# Substitutions in a minibinder against a mycobacterial acetyltransferase

The target is an acetyltransferase from Mycobacteriaceae, or possibly one domain of it.

Target sequence: MSSGTQLDRTGAATSVTEHPDRFTIDVDGKTVGLADYHDRDGRRIFPHTEVQPQYRGRGLATILIAEALRSTRAAGLRIVPTCWMVAEYIDKHPEYADITDR

Starting binder: DRYRYERYYRFYYRAYYLYRRFFGRREAERRLYRELSRNFRYDERLLYYLLRRLSRELGINLFNF

Computed backbone of the complex, before any changes:
């Protein structure tokens, strides 16, 4: 079972969706953030994460990255964090350290 | 903000070598440049600082894009 509806800091419901080349996060039916990835040699490389400027500060990047990394671990892949936001998340969440390339 | 500039510099220095594990030198340079420009396009002073310092310290030319 995927996690239930997660709320951002304003109390708005969020939805994270996996696509073939990225994860997206929606608020109120609108896509407001993404985390790009590509898979290679048993690894998921995360080169870019962004949230639209007017939606920043609501915790949306954290929600997006948390789901992206949960999905990546569940797929049996290692993490290659070449974007700042994913690397910073992993620094704060050591449960991913053993599957992260550094 | 010298603290913030240094943290970004150290991160992207390492990111270049992570790209090099999977890509050749030229592709790693392109990916590094793309991420710097996409992430820091609204902070031209920081972007220029990172492009200049990373080019110098890595021995590459990030201004050729």
């Amino acid at each position: 079972m995927s996690s239930g509806t997660q709320l951002d800091r304003t109390g708005a419901a969020t939805s994270v969706t996996e696509h073939p080349d990225r994860f997206t996060i929606d608020v109120d039916g609108k896509t407001v953030g993404l985390a790009d990835y590509h898979d290679r040699d048993g690894r998921r490389i995360f080169p870019h994460t962004e949230v639209q400027p007017q939606y920043r500060g609501r915790g949306l990047a954290t929600i997006l990255i948390a789901e992206a990394l949960r999905s990546t671990r569940a797929a049996g892949l290692r993490i290659v964090p070449t974007c700042w936001m994913v690397a910073e998340y992993i620094d704060k969440h050591p449960e991913y350290a053993d599957i992260t390339d550094r | 903000d010298r603290y913030r500039y240094e943290r970004y510099y150290r991160f992207y220095y390492r990111a270049y070598y992570l790209y090099r594990r999977f890509f050749g030198r030229r592709e790693a340079e392109r990916r590094l440049y793309r991420e710097l420009s996409r992430n820091f396009r609204y902070d031209e002073r920081l972007l220029y600082y990172l492009l200049r310092r990373l080019s110098r310290e890595l021995g590459i030319n990030l201004f050729n894009f």

Nothing here has been measured: every structure and every outcome is a computed prediction.

## Along the binder's first two helices

The first mutant combines R7V, Y8I and A15M in helix 1. In the starting design, binder Arg7 and Tyr8 rest against target Trp84, while binder Ala15 grazes target Thr82. The predicted binding call is a loss. The mutant cannot be placed reliably on the target, so its contacts are unknown. Short, branched side chains may cover the tryptophan poorly, or methionine may crowd the threonine. The starting design remains the incumbent, the best design so far and the parent of the next mutant.

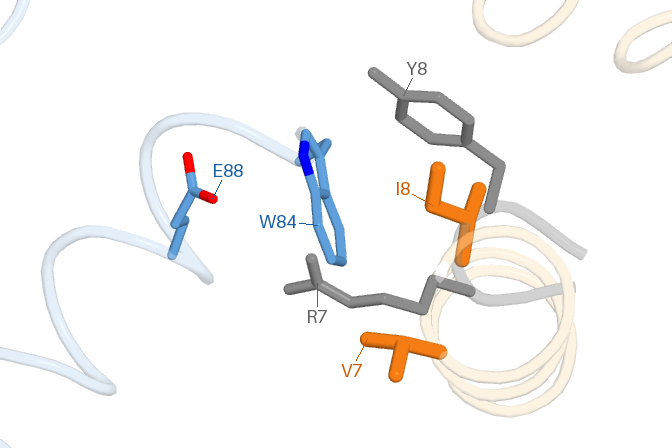
R7V and Y8I beside target Trp84 and Glu88, with old side chains in gray, new ones in orange and target residues in blue. Throughout, dashed lines are the polar contacts of just the one model drawn; only those that persist from model to model count as bonds in the text.

Next come Y12F, L18Y and E35A. Binder Tyr12 skims target Trp84, Leu18 lies against target Thr82, Asp101 and Arg102, and Glu35 hydrogen-bonds to target His48. With these substitutions applied, binding is predicted to be reduced. Again no dependable pose emerges. Alanine cannot make the glutamate's hydrogen bond, which is one plausible cost.

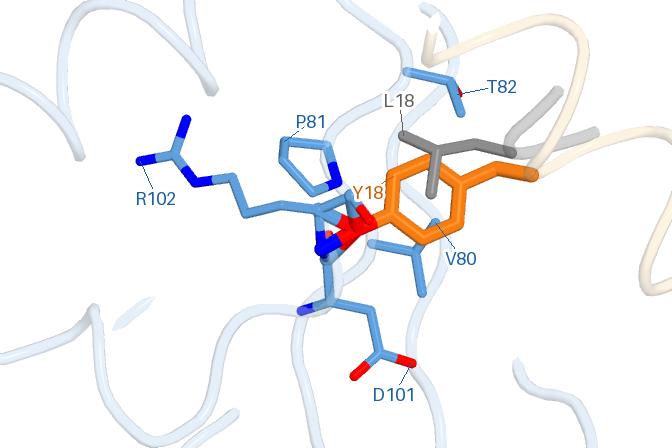
L18Y near target Val80, Thr82, Asp101 and Arg102.

N39H changes a helix 2 asparagine that has no lasting contact with the target. With it introduced, the computed affinity rises sharply. Binder His39 settles against target Trp84 and Met85, and binder Ala15 now packs against target Thr82. The imidazole ring probably offers these large nonpolar side chains a broader surface than the small amide can. This mutant becomes the incumbent.

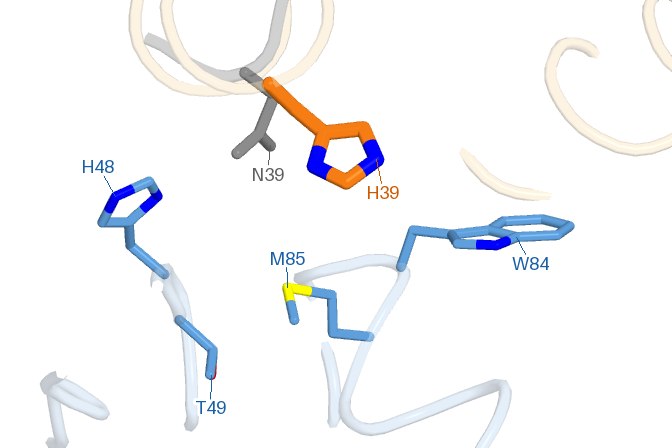
N39H with target His48, Thr49, Trp84 and Met85.

## Where helix 1 meets the target's strands

Y8M, F23K and R41V alter separate patches. Binder Tyr8 touches target Trp84, Phe23 lies on target His38 and Ile45, and the loop residue Arg41 forms a salt bridge with target Glu50. The modelled binding call is a large loss, and the mutant's placement is uncertain. Giving up both aromatic rings and a charge pair may be too much at once, though their shares cannot be separated.

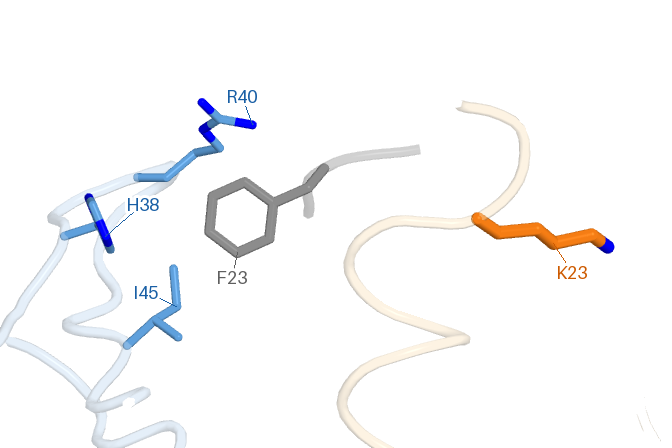
F23K near target His38, Arg40 and Ile45, with the mutant overlaid on the incumbent's pose.

Another mutant carries Y3D, F22Y and H39N. Binder Tyr3 has no steady partner, and His39 touches target Trp84 and Met85. Binder Phe22 sits against target Arg43, Ile45 and Val80, with a backbone hydrogen bond to target Arg40. With these changes applied, binding is expected to be greatly reduced. Binder Tyr22 adds hydrogen bonds to target Arg43 and Asp101 but leaves Ile45, while binder Asn39 only brushes target His48 and Thr49. Undoing N39H is the likeliest cause, and the added hydrogen bonds apparently do not compensate.

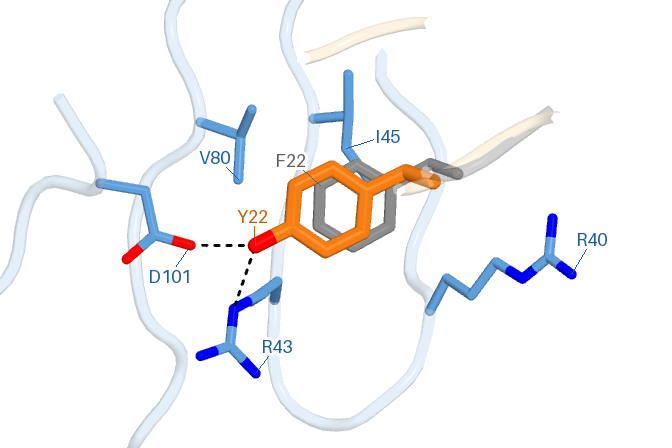
F22Y among target Arg40, Arg43, Ile45, Val80 and Asp101.

Y8F, L18I and F22L are all exchanges between largely nonpolar side chains. Binder Tyr8 contacts target Trp84, Leu18 contacts target Val80, Thr82 and Arg102, and Phe22 contacts target Arg40, Arg43, Ile45 and Val80. With the trio introduced, predicted affinity rises. Binder Phe8 stays on target Trp84, Ile18 keeps target Thr82 and Arg102, and Leu22 keeps target Ile45 and the backbone bond to Arg40. Binder Arg21 also no longer sits close to target Arg43, so relief of charge repulsion may contribute. All three substitutions are carried forward in the new incumbent.

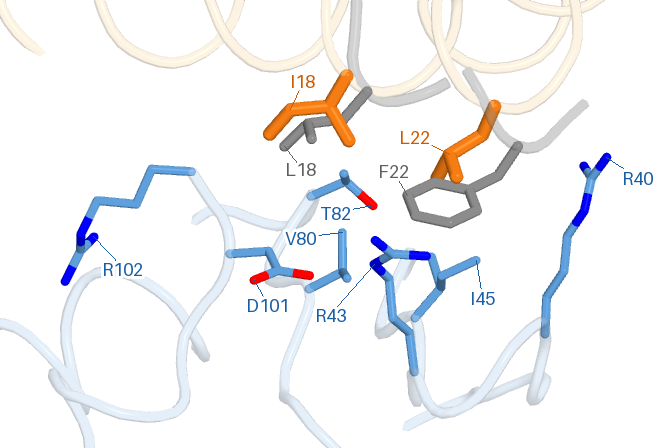
F22L and L18I with target Arg40, Arg43, Ile45, Val80, Thr82 and Arg102.

## Around the target's Trp84

R7V now appears alone, replacing the binder arginine that lies against target Trp84. The computed binding call is a large loss. Binder Val7 still touches the tryptophan, but binder Phe23 parts from target Ile45, and binder His39 from target Met85. Valine is shorter than arginine and less comfortable in a helix, so it may subtly change how the whole binder sits.

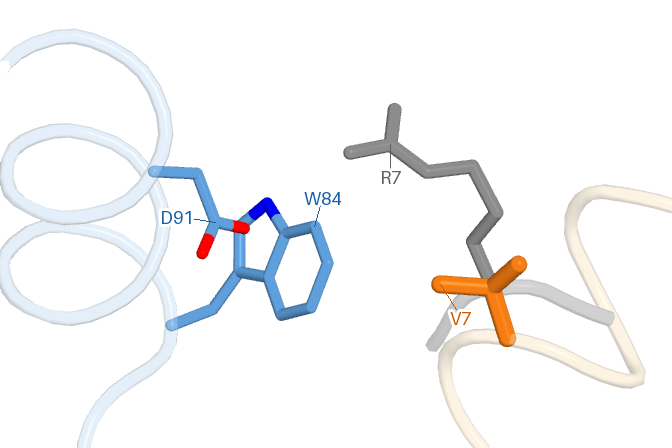
R7V beside target Trp84 and Asp91.

Y12F removes the hydroxyl from binder Tyr12, which makes only glancing contact with target Thr82 and Trp84. With it applied, binding is predicted to be much reduced. Binder Phe12 has no stable target contact, and binder His39 again loses target Met85. The hydroxyl may help position its neighbors, but the contacts do not explain so large an effect.

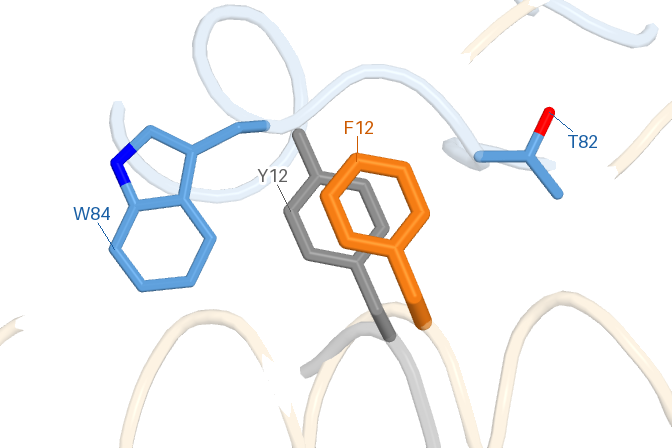
Y12F near target Thr82 and Trp84.

F8I, A15L and R41F arrive together. Binder Phe8 leans on target Trp84, Ala15 meets target Thr82, and Arg41 only just reaches target Glu50 in this incumbent. With these introduced, modelled affinity falls steeply, and no trustworthy pose is found. Losing the ring at position 8, crowding position 15 and removing the loop's positive charge are all possible reasons.

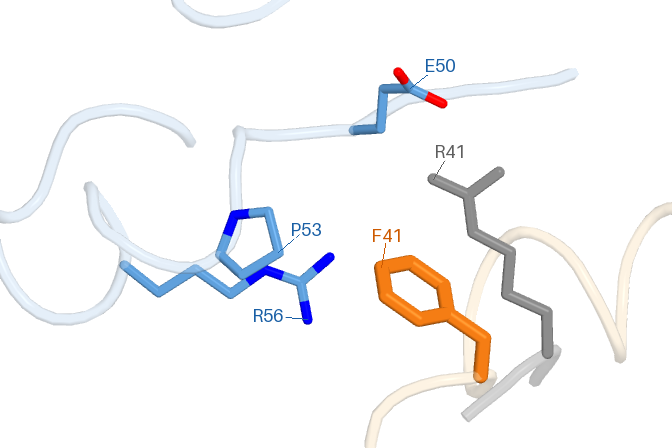
R41F near target Glu50, Pro53 and Arg56.

F8W enlarges the binder ring that rests on target Trp84. The predicted binding call is a heavy loss. Binder Trp8 touches the same residue, so the contacts offer no clear explanation. Perhaps the bulkier indole fits less well than a single ring.

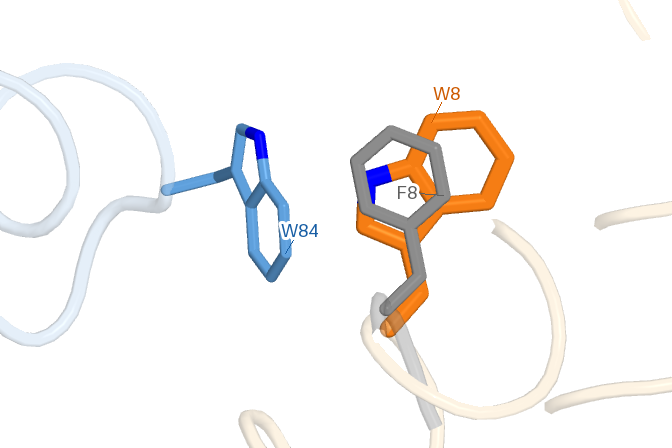
F8W beside target Trp84.

## Helix 2 and the middle of the interface

The next mutant has Y12R, F23Q and E35Q. Binder Tyr12 lightly touches target Thr82 and Trp84, Phe23 covers target His38, Arg40 and Ile45, and Glu35 hydrogen-bonds to target His48. With the set applied, binding is expected to be strongly reduced. The pose is too uncertain to read, but exchanging both aromatic rings for flexible polar side chains plausibly weakens packing.

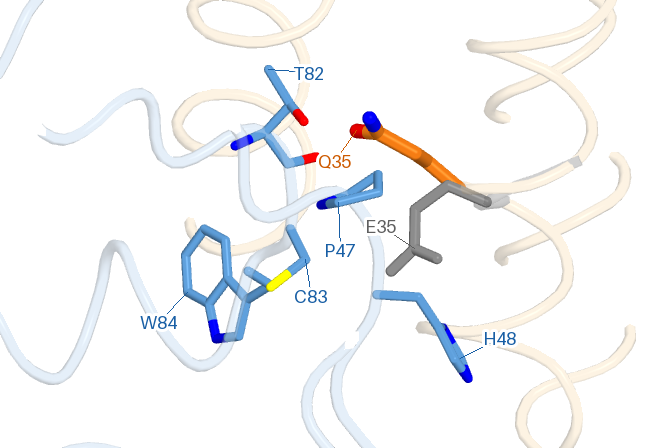
E35Q near target Pro47, His48 and Thr82, with the mutant superimposed on the incumbent's pose.

E35Q by itself neutralizes the binder glutamate that touches and hydrogen-bonds to target His48. With it introduced, computed affinity falls. Binder Gln35 abandons the histidine, packs against target Pro47 and bonds to the backbone of target Pro47 and Thr82. Binder His39 also loses target Met85. An amide can donate hydrogen bonds where a carboxylate only accepts them, which may draw this side chain toward less useful partners.

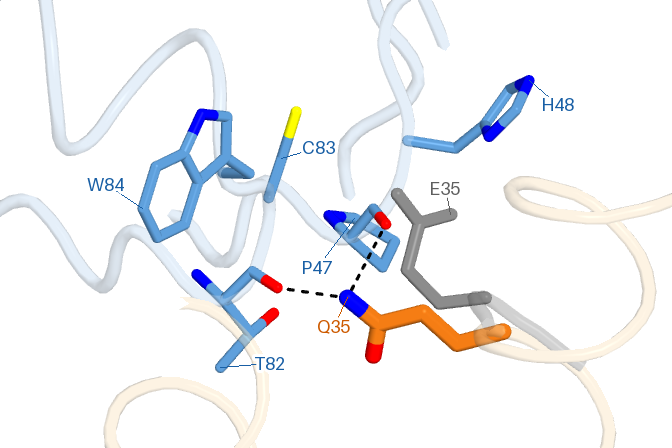
E35Q with target Pro47, His48, Thr82, Cys83 and Trp84.

A15V, R26E and R31L span both helices. Binder Ala15 touches target Thr82, Arg26 has no regular partner, and Arg31 hydrogen-bonds to target His38. The modelled binding call is a gain. Binder Val15 stays against target Thr82, while binder Glu26 and Leu31 make no steady target contact, and binder Arg38 loses a salt bridge to target Asp36. Valine may fill the space by the threonine better, or shedding positive charge may suit this arginine-rich binder. Neither idea is tested alone, and the whole mutant becomes the incumbent.

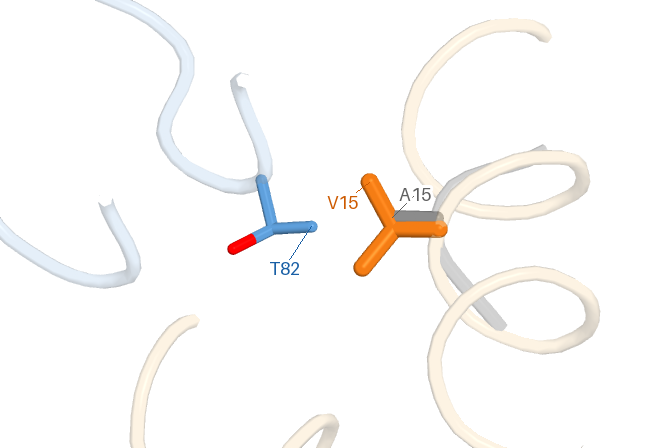
A15V beside target Thr82.

F8Y, V15P and E35S change binder residues that touch target Trp84, Thr82 and His48, respectively. With them applied, binding is predicted to be severely reduced. The binder shifts: Pro15 still meets target Thr82, but Ser35 merely grazes target Pro47, Arg7 and Tyr8 leave target Trp84, and Phe11 leaves target Thr82 and Cys83. Farther along, binder Tyr19, Arg21 and Leu22 pick up target Ile45, Arg102 and Val80, respectively. Proline lacks the backbone hydrogen a helix needs and may distort helix 1, while serine is probably too short to reach the histidine.

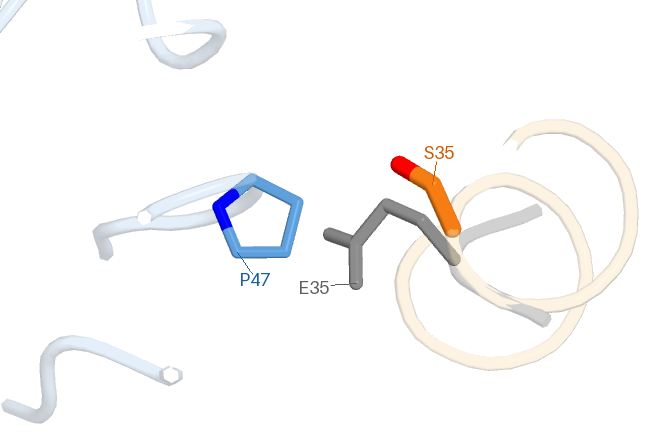
E35S near target Pro47, with the incumbent laid onto the mutant's pose.

## The flanks of the interface

Y13R replaces a helix 1 tyrosine with no persistent target contact. With it introduced, expected affinity holds about steady. Binder Arg13 finds no partner either, which probably explains the tolerance, although binder Phe23 loses touch with target His38. The incumbent is kept.

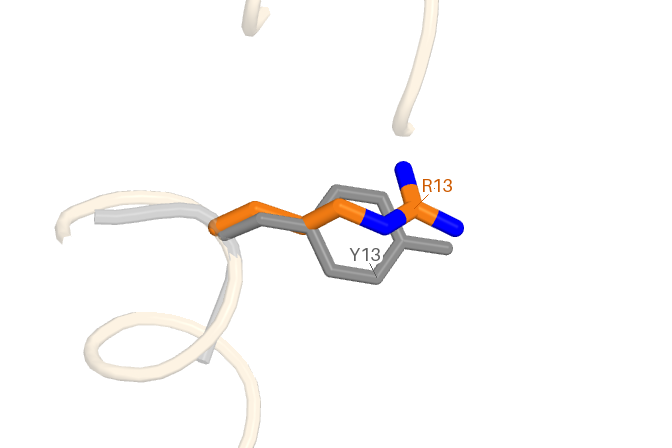
Y13R, with no target residue near enough to be drawn.

I18F, F23M and R41Q follow. Binder Ile18 contacts target Thr82 and Arg102, Phe23 contacts target His38, Arg40 and Ile45, and Arg41 forms a salt bridge with target Glu50. The computed binding call is essentially no change. Binder Phe18 reaches target Ile45, Val80 and Thr82, whereas Met23 only skims target Arg40 and Gln41 has no steady partner. Binder Leu22 trades its backbone bond and its contact with target Ile45 for packing against target Arg40. The new ring at position 18 may offset these losses. The substitutions are not retained.

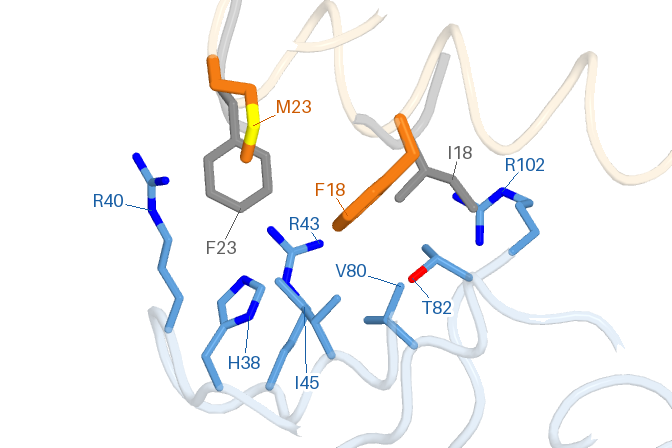
I18F and F23M with target His38, Arg40, Ile45, Val80, Thr82 and Arg102.

F8Y returns a hydroxyl to the binder ring lying on target Trp84. With it applied, binding is predicted to be roughly maintained, and the incumbent stays. Binder Tyr8 keeps the tryptophan contact, though binder Phe23 slips off target His38. Either single ring seems to serve, suggesting that the earlier gain involving Y8F owes more to L18I, F22L or both.

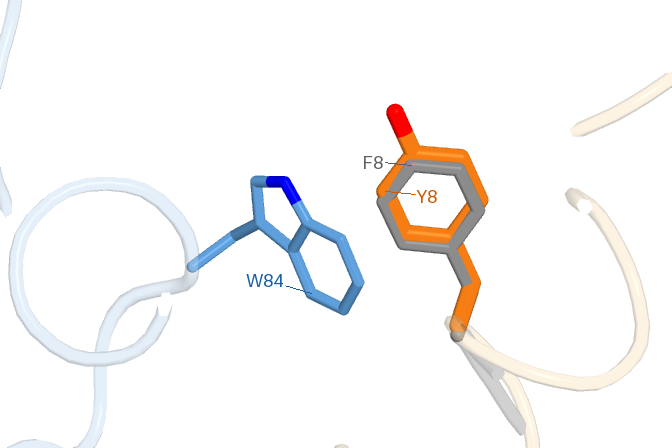
F8Y beside target Trp84.

Y17F, F23Y and E35Q make up another mutant. Binder Tyr17 has no steady target contact, Phe23 lies across target His38, Arg40 and Ile45, and Glu35 bonds to target His48. With these introduced, modelled affinity falls. Binder Tyr23 hydrogen-bonds to target His38 and touches target Arg40, Gln35 again turns to target Pro47 and Thr82, and Arg38 gains bonds to target Asp36 and His48. However, binder His39 loses both target Trp84 and Met85. E35Q is unfavorable alone and may account for the decline here too.

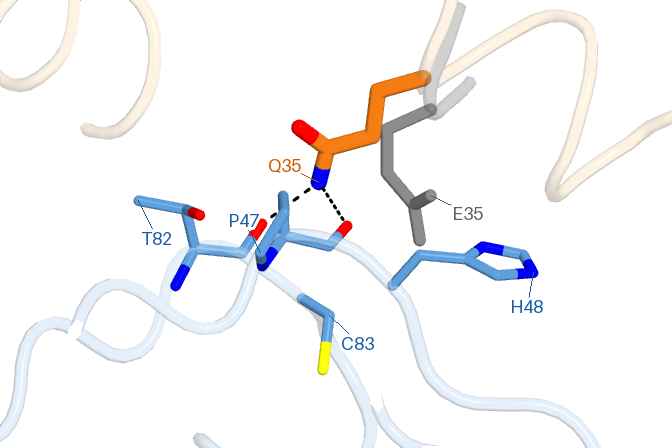
E35Q with target Pro47, His48, Thr82 and Cys83.

## The interface as a whole

The best design overall carries Y8F, A15V, L18I, F22L, R26E, R31L and N39H. It is predicted to bind far better than the starting design, and its interface is modelled with confidence.

Final binder: DRYRYERFYRFYYRVYYIYRRLFGREEAERLLYRELSRHFRYDERLLYYLLRRLSRELGINLFNF

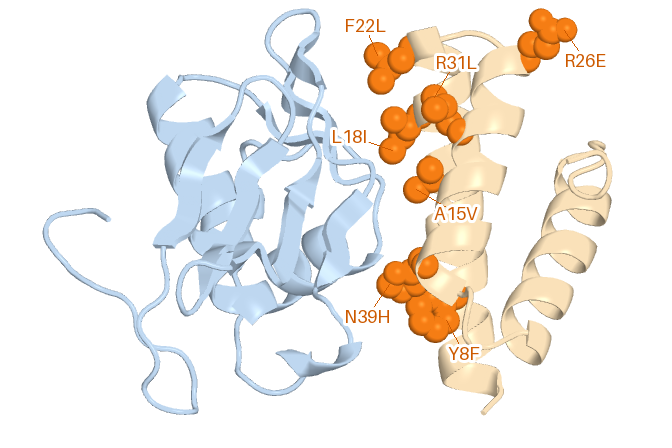
The final complex, with the target in pale blue, the binder in pale orange and side chains that differ from the start as orange spheres.

The predictions favor a binder that surrounds target Trp84, using arginine at position 7, phenylalanine or tyrosine at 8 and histidine at 39. Binder His39 supplies the only gain traced to a single substitution, and several predicted losses coincide with its leaving target Met85. Binder Phe11 also packs into this patch, and binder Tyr19 hydrogen-bonds to target Thr82, though neither is varied.

Elsewhere, the models favor a compact nonpolar residue at binder position 15 against target Thr82, and hydrophobic side chains at 18, 22 and 23 that together cover the surface from target Thr82 to Ile45. They prefer glutamate at 35, facing target His48, and tyrosine at 12 despite its faint contact.

They disfavor valine at 7, tryptophan at 8, phenylalanine at 12 and glutamine at 35, each tested alone. Proline at 15 and lysine or glutamine at 23 also look risky, but appear only in combinations. In these predictions, extra hydrogen bonds do not make up for lost packing around target Trp84 and Met85.